Client: What is the target?

Consultant: It is immunity protein 8 of a polymorphic toxin system from Coprobacter, possibly just one domain of it.

Client: Here are the sequences, with a nanobody as the binder.

Target: MEVVNDAFSTARQLLKSTVPPCTETMDNPEYYEVRSINPERSEDILFGYVIKHTDSITIGFNDKLGENNMEQLFSKYLLQKMNEHKRIHIHEMNHQLREDLQEAINHLMRYYNEKNWNLP

Starting nanobody: QVQLVESGGGLVQAGGSLRLSCAASGLTISNVNMGWFRQAPGKEREFVAAIYTNGSTYYADSVKGRFTISRDNSKNTQYLQMNSLKPEDTAVYYCAAQALDPDRPGRLKLYWGQGTQVTVSS

Structure prediction before any mutation:
Amino acid sequence: MEVVNDAFSTARQLLKSTVPPCTETMDNPEYYEVRSINPERSEDILFGYVIKHTDSITIGFNDKLGENNMEQLFSKYLLQKMNEHKRIHIHEMNHQLREDLQEAINHLMRYYNEKNWNLP
Amino acid sequence: QVQLVESGGGLVQAGGSLRLSCAASGLTISNVNMGWFRQAPGKEREFVAAIYTNGSTYYADSVKGRFTISRDNSKNTQYLQMNSLKPEDTAVYYCAAQALDPDRPGRLKLYWGQGTQVTVSS
């Protein structure tokens, strides 16, 4: 309970660092999500989310990036933690996971900027 | 319903200034990312300037130092001050807002104004 709440709060804080330019599209005690937009196509685009369960959290990111981009944007440690649906299920947030998630978020922010997937 | 209404466009000589306004209704501009885009005849719409919810601003390289985006939250209006205008600034200028989509919960929509013509004569 305390460990899961701390894990959720940490992941939420990491995702909140993308706002702006991302926009919070879900923000309740058990679900936090941020999205961006492609102005050229007027399309909203998932950035990432975190969901709190009873004993765990689920962290997800945009799952339409393709395998080559995933390998460039996410550390091997994160990729190994992802299931077949590219989601990370954890019971607690350790230091290495937090650091790698922050780096992935930074890389993903740069990728979105390069794609013009925000109001630059 | 969200509406963005631009005004302040017109004809101006090179080196002159114009101030564009975008009055918003149906959303609170301090809660959303706002911006300006422009489109010249035969060209794709291009980014000009943005002001984010935290007040930070960003500009296209072609306008940096000449244009200033701002907002007045009490009037729910954003502005684009355009100085040292050049003929290549000639375009229709569009106000844009990135906000939650009321028809699709949890999703975003990009709202556009009707545009206002800016013509810079040489």

Where is the site?

Consultant: It spans the target's strands around T23 to M26, E33 to I37, S42 and D44, plus loops carrying P20 to C22, P39 and N118 to P120. Numbering runs sequentially along each chain, with no antibody scheme. Every structure and binding outcome here is a prediction, with no measurement behind it.

Client: Each mutant builds on the best so far, the working design. What about N33I, in the nanobody's CDR1?

Consultant: N33 hydrogen-bonds to the backbone of the target's P21. By the model, the mutant is less likely to bind. Isoleucine reaches the target's L119 but cannot make that bond, while the binder's Y52 loses L119 and its N54 loses P20. A polar anchor seems to be worth more here than a hydrophobic contact.

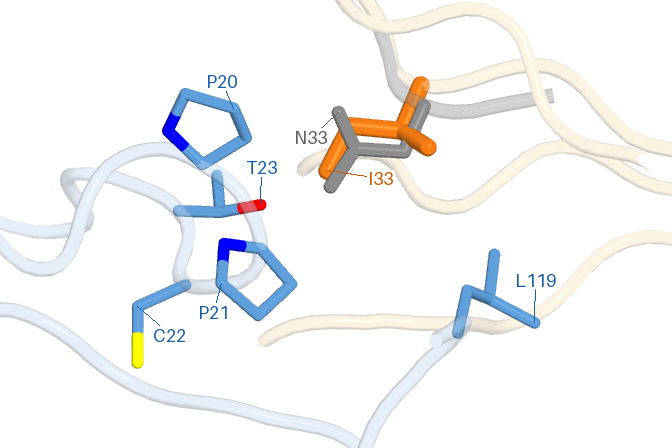
N33I near the target's P21 and L119, with the old side chain gray, the new one orange and target residues blue. Only one of the repeated predictions is pictured each time, with dashes for its possible hydrogen bonds; the discussion ignores those that don't recur across predictions.

Client: And R107S, in CDR3?

Consultant: R107 lies against the target's R35 and D44, forming a salt bridge with D44 despite the like charge of R35. The model makes this mutant less likely to bind. Serine only grazes D44, and the binder's R104 loses its own bridge to that residue. A new backbone hydrogen bond from the binder's L108 to D44 apparently cannot replace the charge pairing.

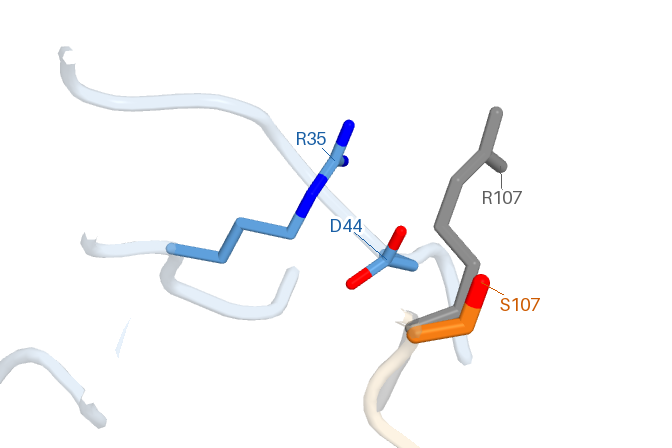
R107S beside the target's R35 and D44.

Client: What does L108Y do next door?

Consultant: L108 nestles among the target's T23, T25, R35, S36 and D44. With tyrosine, predicted binding is far less likely. The residue keeps T23 and T25 and makes backbone hydrogen bonds with D44, but gives up R35 and S36, and the binder's L100 comes off T25. The ring is probably too bulky to sit as leucine does, despite new hydrogen bonds elsewhere.

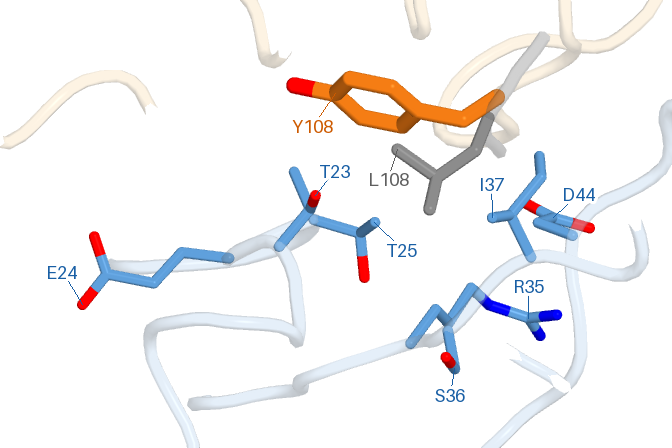
L108Y among the target's T23, T25, R35, S36 and D44.

Client: How about Q98P, near the start of CDR3?

Consultant: Q98 hydrogen-bonds to the target's T23 and touches I37. This mutant is more likely to bind, by the model, and becomes the working design. Proline gives up the bond, keeps I37 and adds L119. The binder also gains hydrogen bonds from the G106 backbone to R35 and from W112 to S42, and its L110 now meets S42. Proline plausibly suits these hydrophobic neighbors and steadies the loop's base.

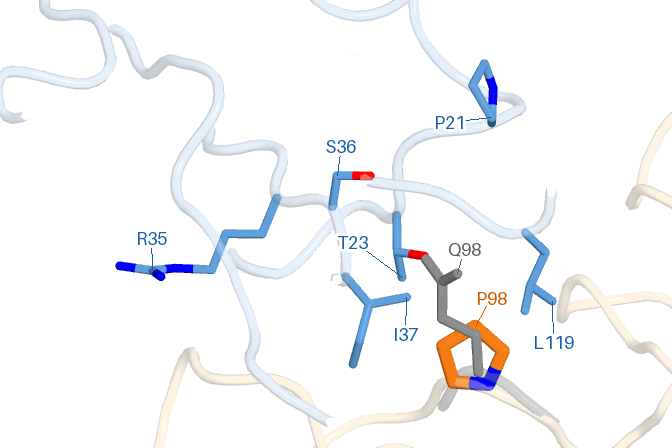
Q98P with the target's T23, I37 and L119.

Client: With P98 in place, what about N33Y?

Consultant: N33 still holds the target's P21 backbone. The model finds the mutant far less likely to bind. Like isoleucine, tyrosine trades that bond for contact with L119, and the hydrogen bonds from the binder's G106 and W112 vanish too. Both results suggest a need for a small polar side chain, with extra bulk perhaps disturbing the wider interface.

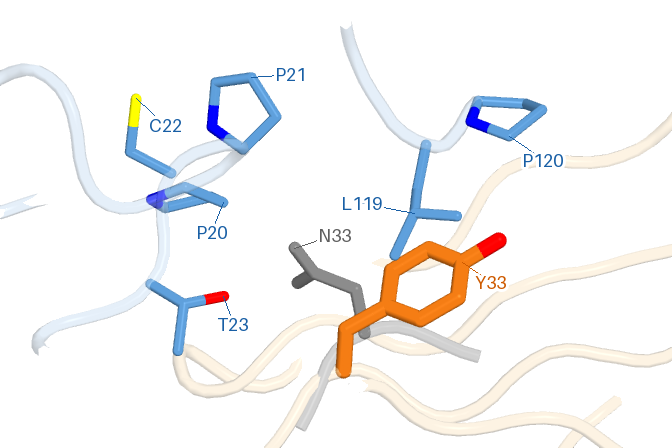
N33Y near the target's P21 and L119.

Client: And L108Q?

Consultant: L108 touches the target's T23, T25, R35, S36 and D44, and its backbone bonds to D44. Binding becomes far less likely in the prediction. The model cannot settle on a placement for the nanobody, so there are no new contacts to trust. Glutamine is near leucine in size, which points to its polarity as the trouble.

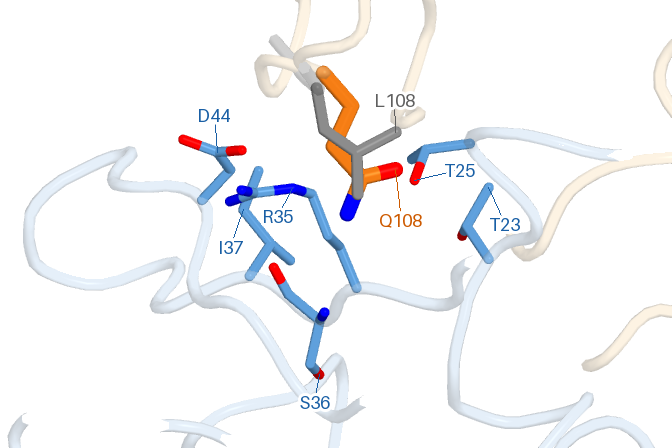
L108Q overlaid on the working design's pose, among the target's T23, T25, R35 and D44.

Client: What happens with R107L?

Consultant: R107 has its salt bridge to the target's D44 and leans on R35. The mutant comes out less likely to bind, by the model. Leucine still touches both residues, but the bridge is gone and the binder's L108 no longer rests against D44. Taken with serine, this suggests that the positive charge matters beyond filling the space.

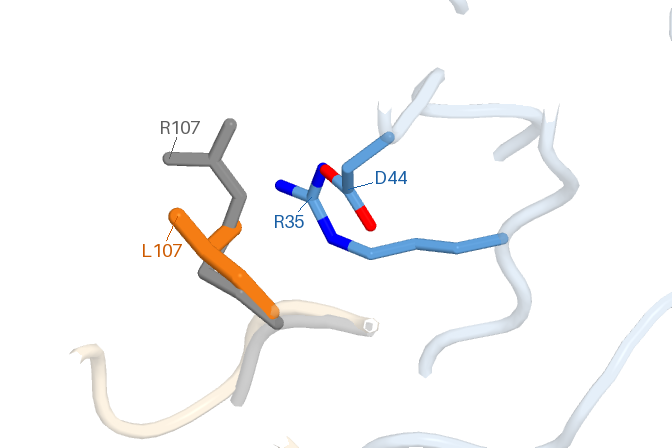
R107L beside the target's R35 and D44.

Client: What about L108S?

Consultant: The leucine fills the space between the target's T23, T25, R35, S36 and D44. According to the model, serine leaves the nanobody far less likely to bind, and no reliable pose emerges. A small polar group presumably leaves that space empty.

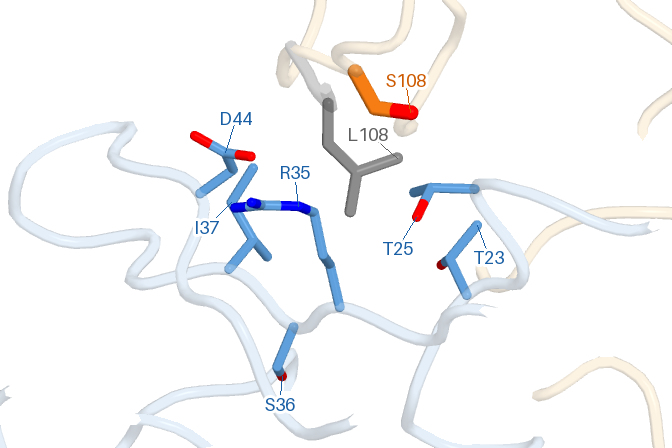
L108S overlaid on the working design's pose, among the target's T23, T25, R35 and D44.

Client: How does G106S fare, in the same loop?

Consultant: G106 hydrogen-bonds through its backbone to the target's R35. The predicted chance of binding is about the same. Serine keeps that bond, touches T25 and adds a backbone bond to it. There seems to be room for a small side chain, but with no clear gain, glycine stays.

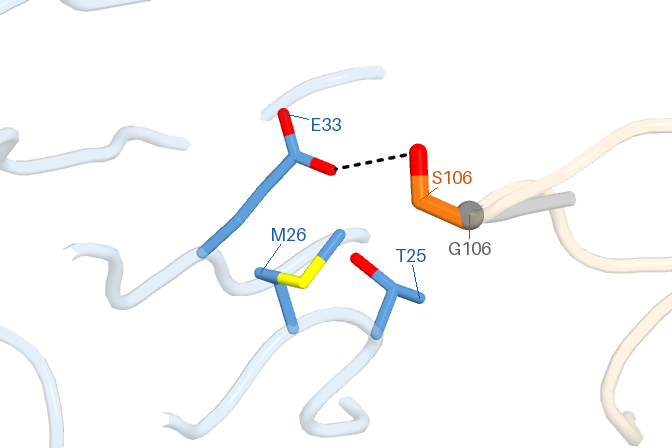
G106S near the target's T25, M26 and E33.

Client: And G106N?

Consultant: Again the starting point is glycine's backbone bond to the target's R35. The model rates this mutant about as likely to bind as the working design. Asparagine preserves the bond and adds nothing, so the backbone appears to do the work. It is not carried forward.

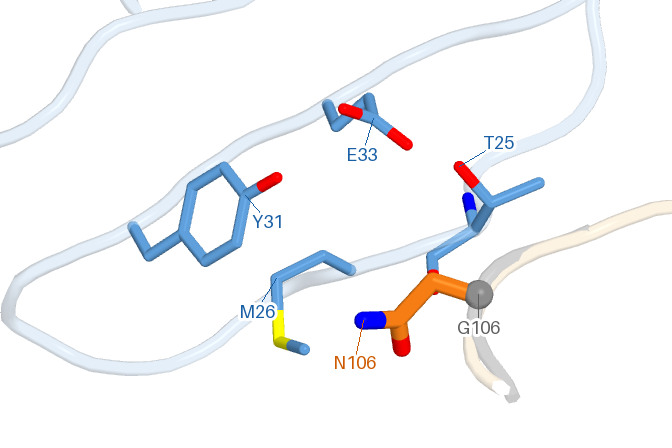
G106N near the target's T25, M26, Y31 and E33.

Client: What about G106K?

Consultant: That replaces the same glycine, bonded to the target's R35, with a long, positive side chain. The mutant is less likely to bind, by the model. Lysine reaches the target's M26 and Y31, and the R35 bond disappears. Since both tolerated changes keep that bond, its loss is the likely cost.

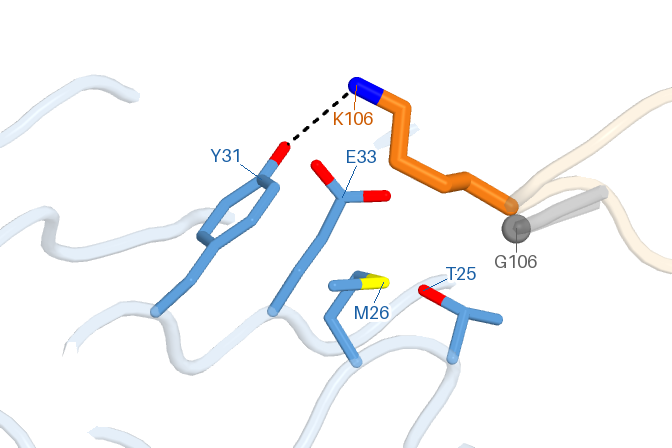
G106K near the target's M26, Y31 and E33.

Client: What does G35S do, at the end of the binder's CDR1?

Consultant: G35 only brushes the target's L119. The model sees no real difference in the likelihood of binding. Serine hydrogen-bonds to the backbone of the target's P120, and the binder's Y52 bonds to that of N118. Meanwhile the binder's F37, F47, Y58 and P98 gain or lose contacts with L119 and P120. The target's tail seems to rearrange without net benefit, so glycine stays.

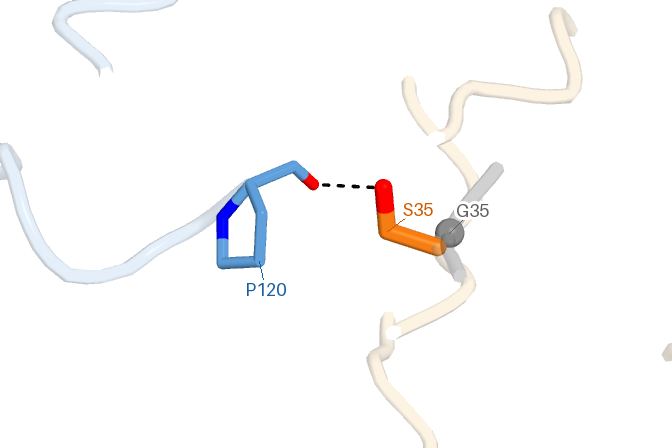
G35S beside the target's P120.

Client: And Y58H, in CDR2?

Consultant: Y58 rests against the target's P120. Binding is predicted to be about as likely as before. Histidine makes the same contact, suggesting that either flat ring can lie against the proline. The working design keeps tyrosine.

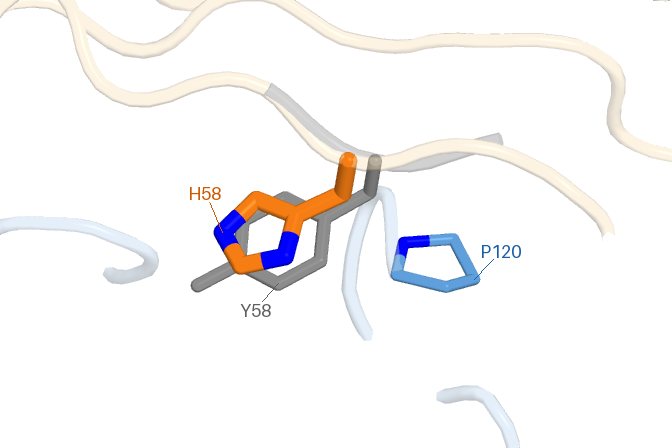
Y58H beside the target's P120.

Client: How about L100M, in CDR3?

Consultant: L100 touches the target's T25. By the model, the odds of binding are essentially unchanged. Methionine also meets T25, so this spot seems less particular about the shape of a hydrophobic side chain. Leucine remains.

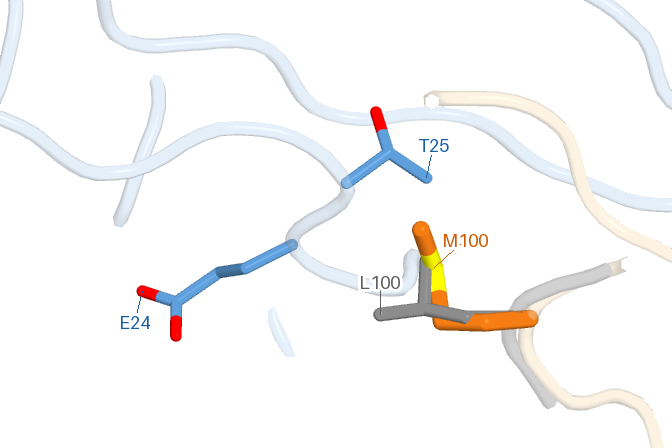
L100M near the target's E24 and T25.

Client: What happens with L108K?

Consultant: L108 is ringed by the target's T23, T25, R35, S36 and D44. The model judges the mutant far less likely to bind and gives no dependable arrangement for the pair. Although D44 is close, lysine would put a charge beside R35 in a spot that seems to prefer a hydrophobic group.

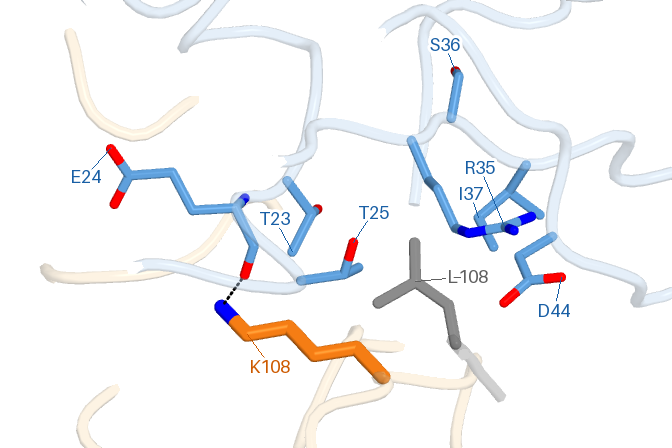
L108K overlaid on the working design's pose, among the target's T23, T25, R35 and D44.

Client: And D103S, also in CDR3?

Consultant: D103 has no lasting contact with the target. The mutant is more likely to bind, by the model, and takes over as the working design, with P98 retained. Serine makes no steady contact either. Elsewhere, the binder's F47 moves from P120 to L119, Y58 gains L119, F37 and P98 lose it, and Y52 bonds to the N118 backbone. G35S brings similar shifts without a gain, so the contacts do not explain this result. An effect on the loop's shape or charge is only a guess.

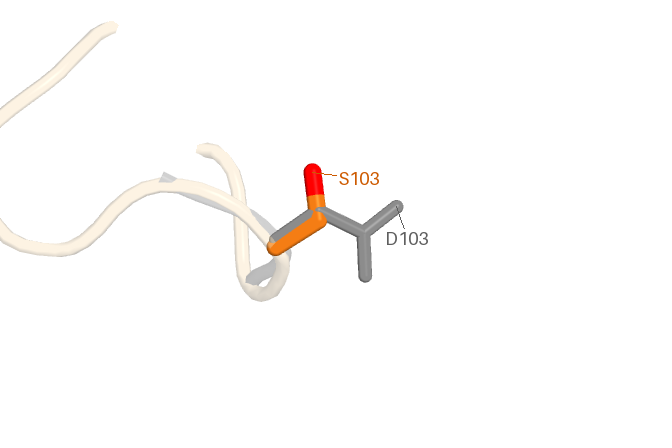
D103S, with no target residue near enough to draw.

Client: What about Y52R, in CDR2?

Consultant: Y52 lies against the target's P20, P21 and P120 and hydrogen-bonds to the N118 backbone. With arginine, the model makes binding less likely. The contacts with P20 and P21 survive, but those with P120 and N118 go, as does the bond from the binder's W112 to S42. Tyrosine's ring and hydroxyl probably span the two target segments better than a flexible, charged chain.

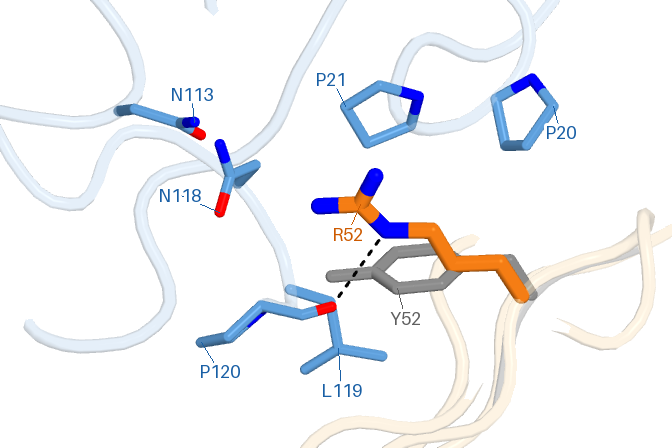
Y52R among the target's P20, P21, N118 and P120.

Client: And L108S, now that S103 is present?

Consultant: Here L108 touches the target's T23, T25, R35, I37 and D44, with its backbone bonded to D44. Once more the mutant is far less likely to bind, by the model, and its placement is uncertain. Serine presumably leaves the same gap in either background.

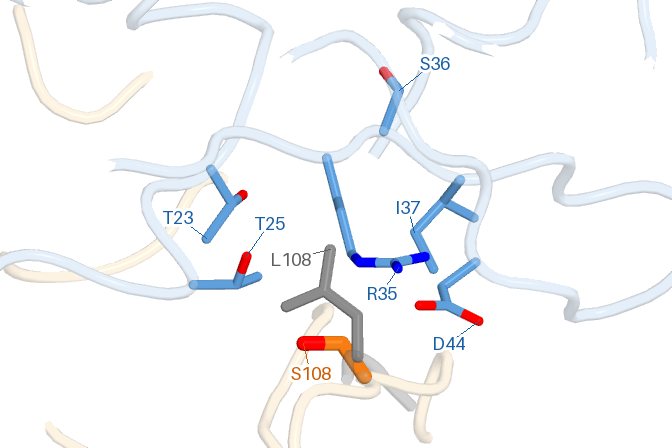
L108S overlaid on the working design's pose, among the target's T23, T25, R35, I37 and D44.

Client: Which design comes out best overall?

Consultant: The one carrying Q98P and D103S. The model finds it far more likely to bind than the starting nanobody and is confident of its interface.

Final nanobody: QVQLVESGGGLVQAGGSLRLSCAASGLTISNVNMGWFRQAPGKEREFVAAIYTNGSTYYADSVKGRFTISRDNSKNTQYLQMNSLKPEDTAVYYCAAPALDPSRPGRLKLYWGQGTQVTVSS

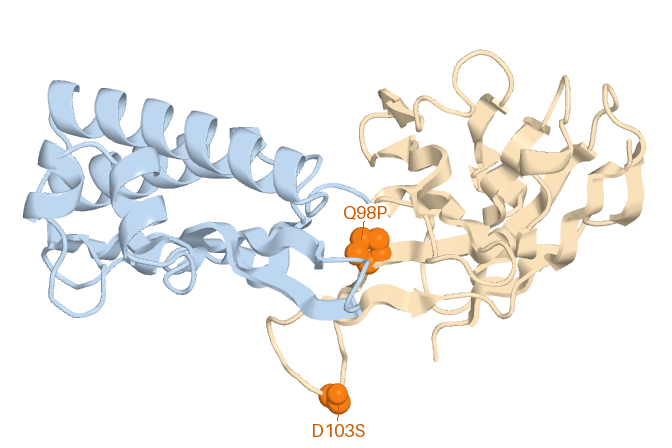
The final complex, with the target pale blue, the binder pale orange and the side chains from Q98P and D103S as orange spheres.

Client: So what does this target want from a binder?

Consultant: The predictions favor a CDR3 that covers the target's strands, centered on leucine at binder position 108. Aromatic, polar and charged replacements there all carry a large cost. They also favor arginine at 107, pairing with the target's D44 alongside R104, and proline at 98 against the target's I37. Position 106 suits glycine or a small neutral residue that preserves the backbone bond to the target's R35. Serine is preferred to aspartate at 103, for unclear reasons.

At the target's proline-rich loop and tail, the predictions favor asparagine at binder position 33, bonded to the P21 backbone, and tyrosine at 52, linking both segments. There is some freedom for serine at 35, histidine at 58 and methionine at 100. They argue against replacing L108, putting isoleucine or tyrosine at 33, removing the charge at 107, or introducing arginine at 52 or lysine at 106.